The target is a cold shock protein from Desulfobacterales.

Target sequence: MSNGIVKWFSESKGFGFIEHAGGGKDVFVHHSGINASGFKVLNEGDHVSFDIEDGPKGPSAANVTVI

Starting nanobody, numbered sequentially along the chain: DVQLVESGGGLVQPGGSLRLSCAASGRTFSTLDVGWFRQAPGKEREFVVAISSGGRTLDAVSLEGRFTISRDNAKNTVYLQINSLRPEDTAVYYCASGESDNLRALQYDIAFDYWGQGTLVTVSS

Predicted starting complex, target first:
């Protein structure tokens, strides 16, 4: 489990990027990976916990929860 | 709305070069990011290369720098130069445009709002 701060998130496009607390590449987040009731959106500056999944386009987040 | 028209596809020999064009019409081109994607038969659409509105570029590492993107804002056109063509480059090439703050976002098709119809590149075996 990793922690970070939402760098930005586009409500209309359903994706954004998280700045990882440990540094390194920004972590891609798709709205489907957000753990939330109702609207699956994030806000710039939100503190989040998440699991990192590596892929050919770099790291992605799963099970994203605002903390 | 933005309308995108690709051109320049065709049949080429291995080792050859080809330049694709993506002409944009509609709203302000200078604020658009443009990406190139391709889809070979039976495969998923994959990222090739993109250029931001500010001129920064990002290419797929697996393509080893053989694909170069440029833009001409005066002509509302983006170019894709493909060098050292290989049979595995055979695909339909799509240009796409959108607006984003983040260069890494341009690797993802969901970052793009407008898509062209595609232009076929065939590299003879």
């Amino acid at each position: 489990m990793s922690n970070g701060i939402v760098k930005w998130f586009s409500e209309s496009k359903g994706f954004g990027f998280i700045e990882h607390a440990g540094g390194g590449k920004d972590v891609f987040v798709h709205h489907s990976g957000i753990n939330a009731s109702g609207f699956k959106v994030l806000n710039e500056g939100d503190h989040v916990s998440f699991d990192i999944e590596d892929g050919p386009k770099g790291p992605s987040a799963a099970n994203v929860t605002v903390i | 709305d933005v309308q995108l028209v690709e051109s320049g596809g065709g049949l080429v020999q291995p080792g050859g070069s080809l330049r694709l064009s993506c002409a944009a019409s509609g709203r302000t081109f200078s604020t658009l990011d443009v990406g190139w994607f391709r889809q070979a038969p039976g495969k998923e659409r994959e990222f090739v290369v993109a250029i931001s509105s500010g001129g920064r570029t990002l290419d797929a590492v697996s393509l080893e720098g053989r694909f170069t993107i440029s833009r001409d804002n005066a002509k509302n056109t983006v170019y894709l130069q493909i060098n050292s063509l290989r049979p595995e480059d055979t695909a339909v090439y799509y240009c796409a445009s959108g607006e984003s703050d983040n260069l890494r976002a341009l690797q993802y098709d969901i970052a793009f709002d407008y898509w062209g119809q595609g232009t076929l590149v065939t590299v003879s075996s």

All structures and changes in binding described here were predicted by a computational model, and none was measured.

The first variant, A105Y in the nanobody's CDR3 loop, looked like a step backward in predicted binding. It replaced a methyl group with a large aromatic side chain. Neither the starting design nor the variant could be placed reliably on the target, so there were no trustworthy contacts to explain the difference.

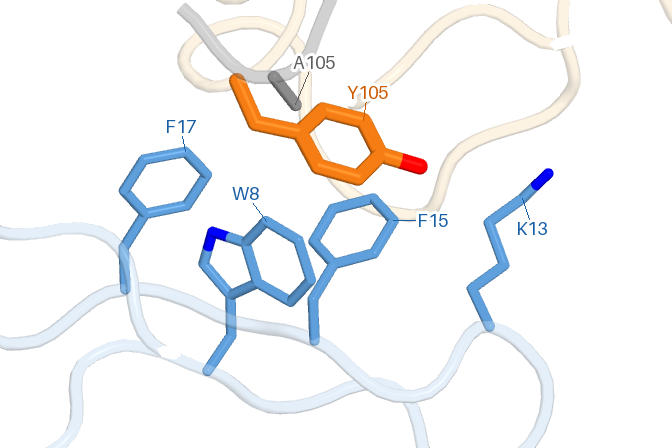
A105Y is shown near target W8, K13, F15 and F17, with the old side chain gray, the new one orange and target residues blue. Throughout, dashed lines are the polar contacts of just the one model drawn; the discussion ignores those that don't recur across predictions.

For predicted binding, N102Q, also in CDR3, was highly beneficial. Where the asparagine version had no dependable binding position, Q102 hydrogen-bonded to the target's W8 and D26 and lay against W8 and F17. Glutamine carries the same amide as asparagine on a chain one methylene longer. That extra reach probably let the amide meet its partners while the rest of the side chain covered the aromatic strand residues. This variant became the parent sequence.

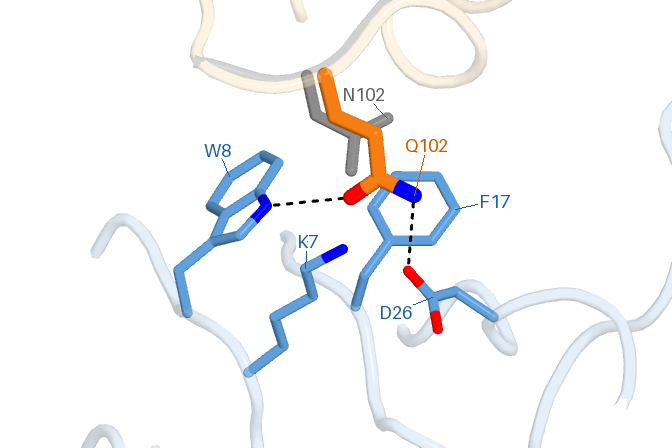
N102Q is shown with target K7, W8, F17 and D26.

Computed affinity following S100R in CDR3 turned out lower. The serine had only grazed target W8, whereas the arginine brought a positive charge close to the target's positively charged K13. The binder's neighboring E99 also lost its backbone hydrogen bond to K13. Repulsion may have disturbed this stretch of the loop, and the parent sequence kept its serine.

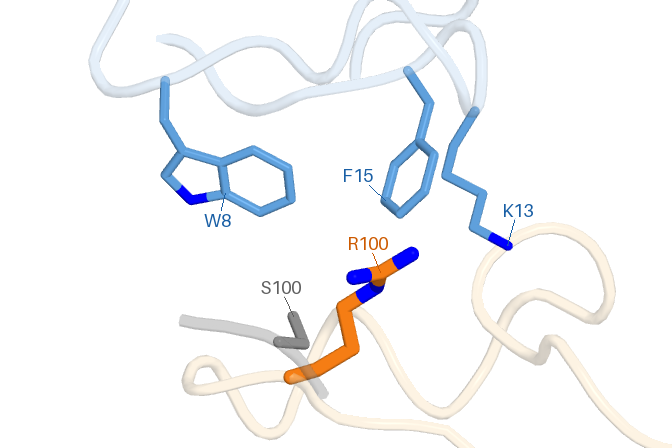
S100R is shown with target W8, K13 and F15.

Against the target, the Y108I variant was predicted to perform far worse than the parent sequence. This CDR3 tyrosine had rested against target F28, on a strand, and K57, in a loop. With isoleucine, the model no longer settled on a binding arrangement. A flat ring can lie against both another ring and the hydrocarbon stem of a lysine, which a shorter, branched side chain probably could not reproduce.

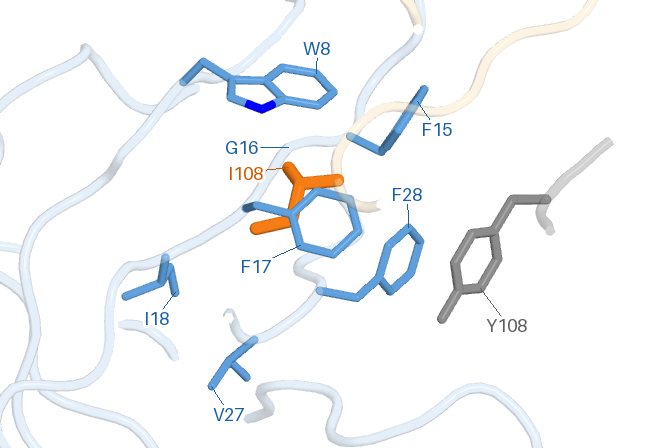
Y108I is overlaid on the earlier design's pose, with target residues including W8, F15, F17 and F28.

The computed verdict on E99Q in CDR3 was essentially unchanged binding. Both glutamate and glutamine hydrogen-bonded to target K13 through the binder's backbone. A main-chain bond can survive a change of side chain, which likely explains why removing the negative charge mattered so little. With nothing gained, E99 stayed.

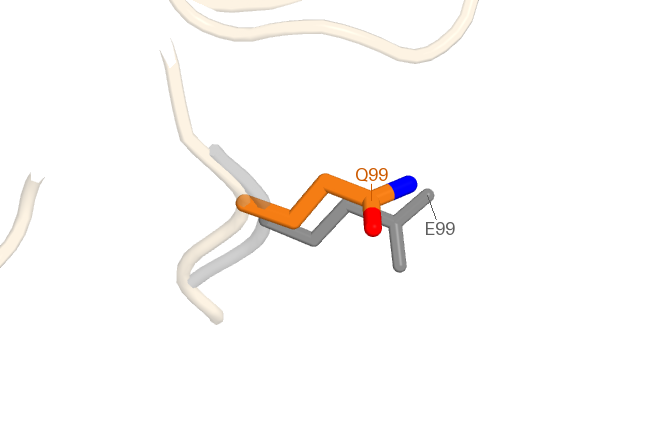
E99Q is shown alone, with no target residue close enough to draw.

The Y108L mutant looked like a long step backward in the model. The tyrosine's contacts with target F28 and K57 gave way to an uncertain placement of the whole nanobody. Leucine branches farther from the backbone than isoleucine, yet it fared similarly, suggesting that hydrophobicity alone was not enough here.

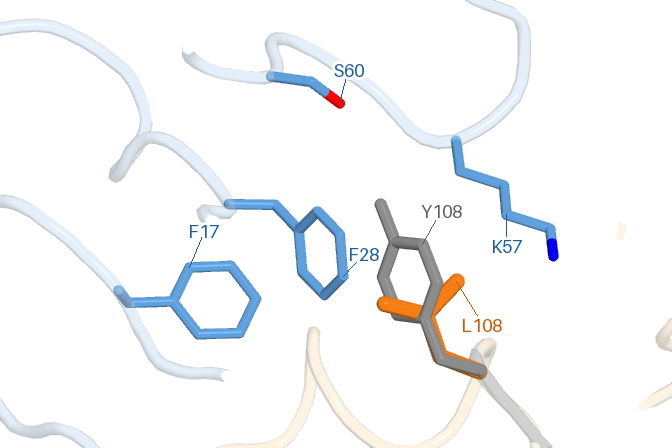
Y108L is overlaid on the earlier design's pose, with target F17, F28, K57 and S60.

For modelled binding, R104Y in CDR3 was very harmful. The arginine had touched target F17 and G58 and hydrogen-bonded to the backbone of D26 and K57. The tyrosine variant had no reliable docked structure. Arginine's flexible chain ends in a group that can donate hydrogen bonds in several directions, and a rigid ring with one hydroxyl presumably could not bridge the same backbone sites.

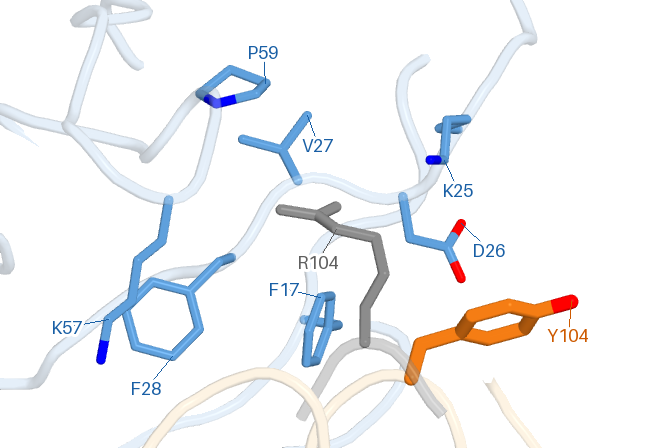
R104Y is shown with target residues including F17, D26, K57 and P59.

Predicted affinity following I110F in CDR3 came out lower. Isoleucine had contacted target F15, while phenylalanine reached F15, F28 and H30, and the binder's D101 gained a contact with target W8. These additions did not explain the decline, although the larger ring may have fitted awkwardly. Touching more residues does not guarantee a better interface, and I110 was retained.

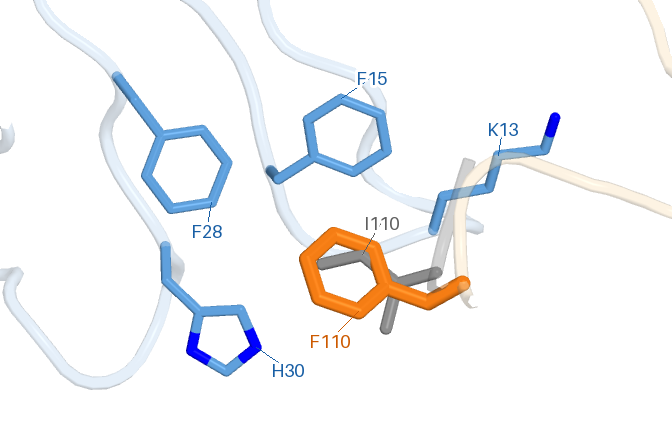
I110F is shown with target K13, F15, F28 and H30.

The Q107M variant, another CDR3 change, outperformed the parent sequence in predicted binding. Glutamine had lain against target K57, hydrogen-bonding to it through the binder's backbone and also bonding to the lysine's backbone through its side chain. Methionine kept the packing and the main-chain bond but gave up the side-chain bond. Its nonpolar chain may have suited the lysine's hydrocarbon stem better, and an exposed amide gains little by trading water for a protein partner. The parent sequence now carried both N102Q and Q107M.

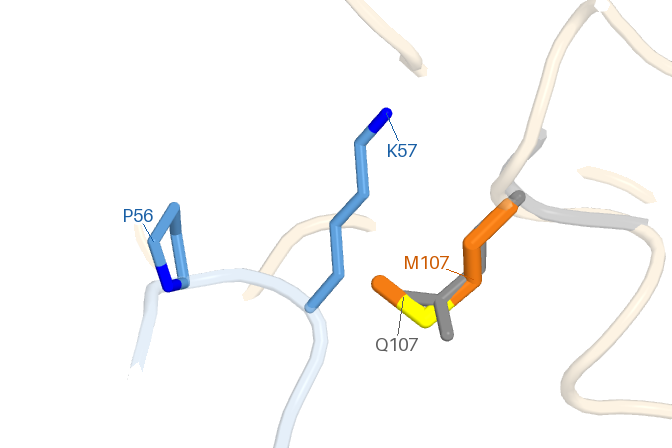
Q107M is shown with target P56 and K57.

The model's verdict on Y108F was reduced binding. Phenylalanine preserved the contacts with target F28 and K57, while the binder's R104 picked up contact with G58 and its A105 with F17. The loss was milder than with isoleucine or leucine, consistent with the ring doing much of the work. The tyrosine hydroxyl seemed to help too, though the contacts did not reveal how, and Y108 stayed.

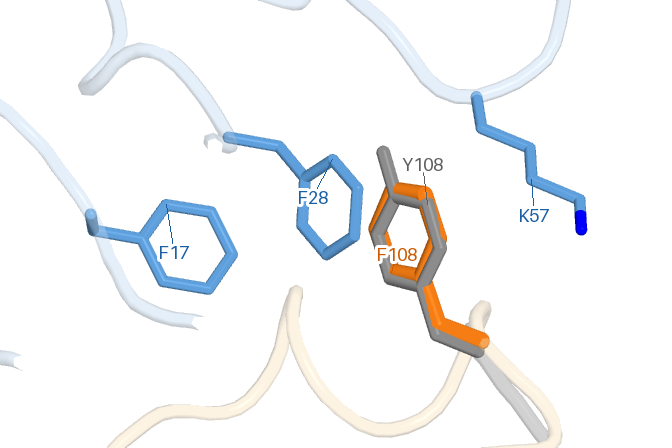
Y108F is shown with target F17, F28 and K57.

A105R looked like a major setback for predicted binding. In the parent sequence, the alanine nestled against target W8 and F15, but with arginine the complex could not be modelled with confidence. A methyl group lets the loop approach those rings closely, and a long, charged side chain probably had no room. Limited space would also fit the earlier result with tyrosine, although that comparison lacked a reliable structure.

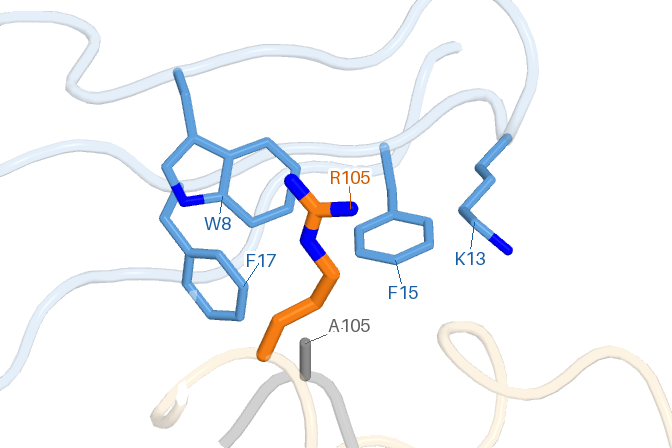
A105R is shown with target W8, K13, F15 and F17.

For computed binding, Y108D was severely detrimental. The ring that had met target F28 and K57 was gone, and no convincing binding position remained. An aspartate near a lysine might seem attractive, but this short, charged side chain offers little surface to a phenylalanine and is costly to remove from water. Any attraction to K57 apparently could not compensate.

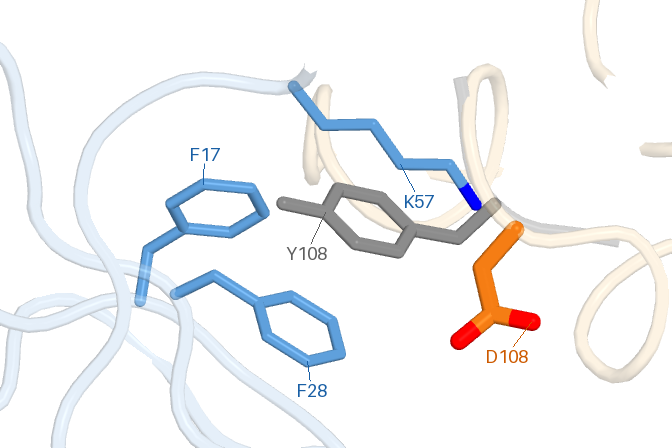
Y108D is overlaid on the earlier design's pose, with target F17, F28 and K57.

Modelled affinity following R104H turned out much lower. In the current parent sequence, the arginine lay against target F17 and hydrogen-bonded to the backbone of D26, K57 and P59. Histidine left the nanobody's placement unresolved. It can donate hydrogen bonds, but it is shorter and mostly uncharged at neutral pH, so it likely could not span these separate parts of the target chain.

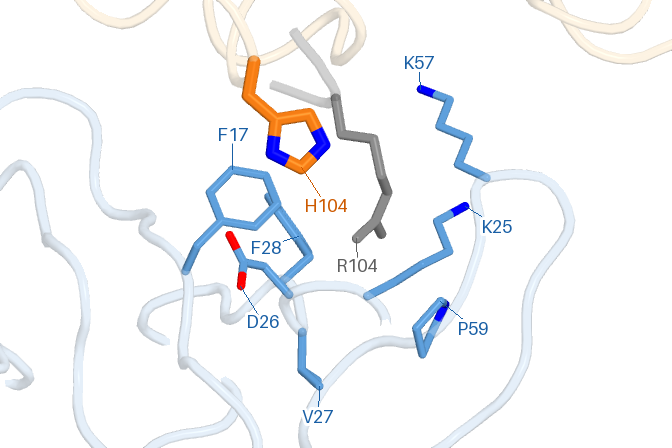
R104H is shown with target residues including F17, D26, K57 and P59.

Against the target, the R104S variant was expected to perform far below the parent sequence. Again, no dependable arrangement replaced the arginine's contact with F17 and its bonds to the target backbone. Since a small side chain fared as poorly as the rings, crowding alone was an unlikely explanation. The position seemed to need arginine's combination of reach and hydrogen-bond donors.

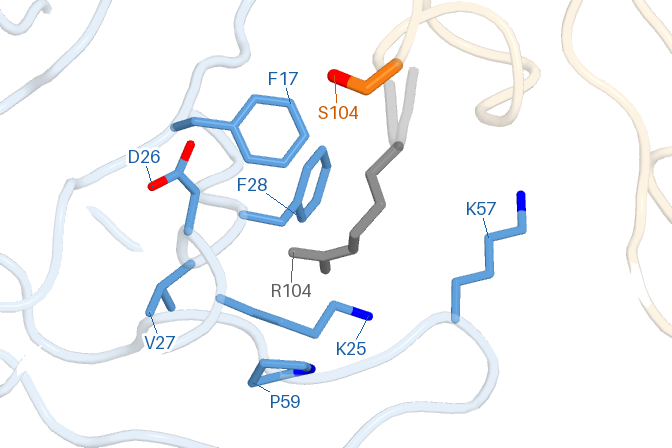
R104S is shown with target residues including F17, D26, K57 and P59.

The predicted verdict on D101P in CDR3 was improved binding. Both aspartate and proline touched target W8, so the gain involved no new partner. Proline's nonpolar ring is generally a better match for a tryptophan face than a carboxylate is. It also restricts the backbone, which may have steadied the loop just before the binder's Q102. D101P joined N102Q and Q107M in the parent sequence.

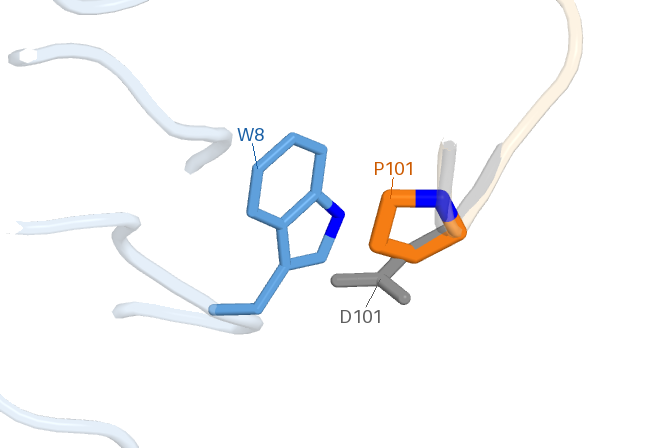
D101P is shown with target W8.

The I110A mutant looked like a step down in computed binding. In this parent sequence the isoleucine touched both F15 and F28 on the target, while alanine reached only F15. Trimming the side chain to a methyl group probably left too little nonpolar surface against this aromatic patch, and the mutation was dropped.

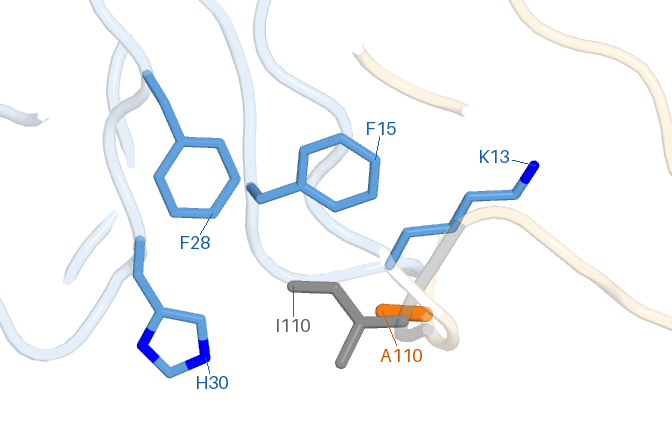
I110A is shown with target K13, F15, F28 and H30.

For predicted binding, I110L was of little consequence. Leucine also kept the contact with target F15 and lost the one with F28, so losing F28 could not by itself account for the alanine result. Size offered a better reading: leucine matches isoleucine in volume, whereas smaller alanine and larger phenylalanine both fared worse. The parent sequence kept I110.

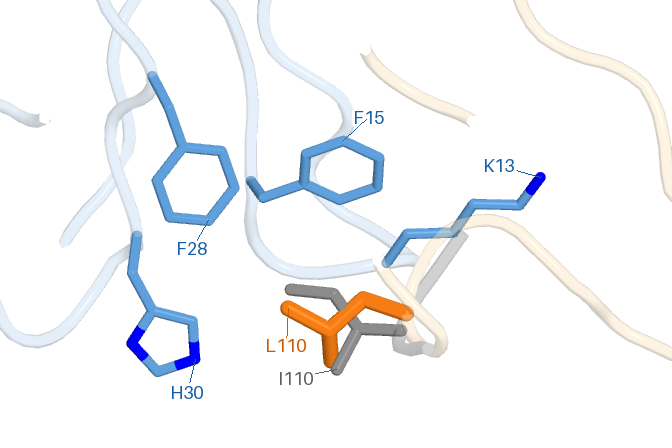
I110L is shown with target K13, F15, F28 and H30.

Expected affinity following V34M in CDR1 turned out about the same. Neither valine nor methionine made a persistent contact with the target. Exchanging one hydrophobic residue for another away from the contact surface apparently left the interface undisturbed, and the mutation was not carried forward.

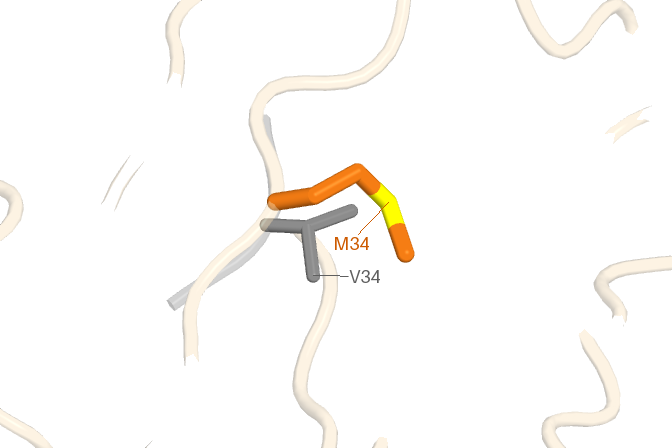
V34M is shown alone, with no target residue close enough to draw.

Against the target, the Y108W variant performed far worse than the parent sequence in the model. Tyrosine's fit against target F28 and K57 was replaced by a complex with no well-defined arrangement. Tryptophan is aromatic too, but its fused rings may have been too bulky or wrongly shaped. Only phenylalanine, the closest match to tyrosine, had preserved a credible interface.

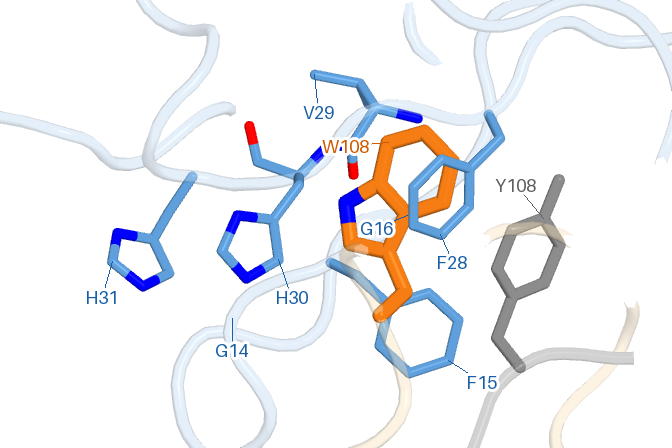
Y108W is overlaid on the earlier design's pose, with target residues including F15, F28, H30 and H31.

The best design overall combined D101P, N102Q and Q107M. Its predicted binding was far better than that of the starting nanobody, and its interface was modelled with confidence.

Final sequence: DVQLVESGGGLVQPGGSLRLSCAASGRTFSTLDVGWFRQAPGKEREFVVAISSGGRTLDAVSLEGRFTISRDNAKNTVYLQINSLRPEDTAVYYCASGESPQLRALMYDIAFDYWGQGTLVTVSS

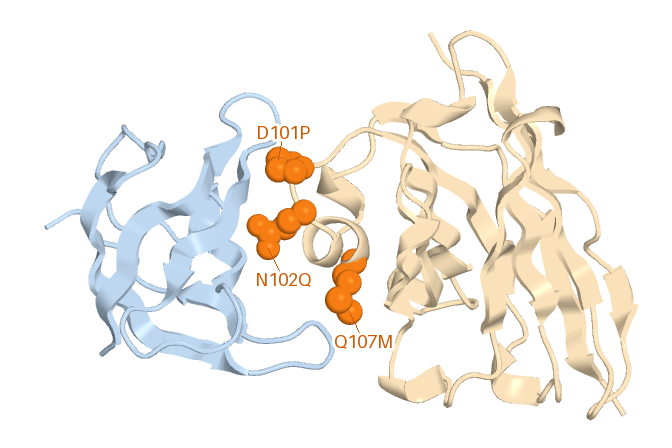
The whole final complex is shown with the target pale blue, the binder pale orange and the side chains that differ from the start as orange spheres.

The predictions favored a binder whose CDR3 covered the target's aromatic strand residues W8, F15, F17 and F28 while hydrogen-bonding to the surrounding loops. Three binder positions stood out: glutamine at 102, long enough to bond with W8 and D26; arginine at 104, bridging the backbone of D26, K57 and P59; and tyrosine at 108, lying against F28 and K57.

Around that core, the model preferred nonpolar side chains of the appropriate size: proline at 101 against W8, a small alanine at 105 against W8 and F15, methionine at 107 along K57, and isoleucine or leucine at 110 against F15. Target K13 was held by the backbones of binder E99 and A111 and by a salt bridge from D113, though the last two positions were never varied. Binder positions 99 and 34 tolerated the substitutions tried.

The changes to avoid, according to these predictions, were a positive charge at binder position 100 beside target K13, bulk at 105, a much smaller or larger side chain at 110, and any of the tested replacements for R104 or Y108.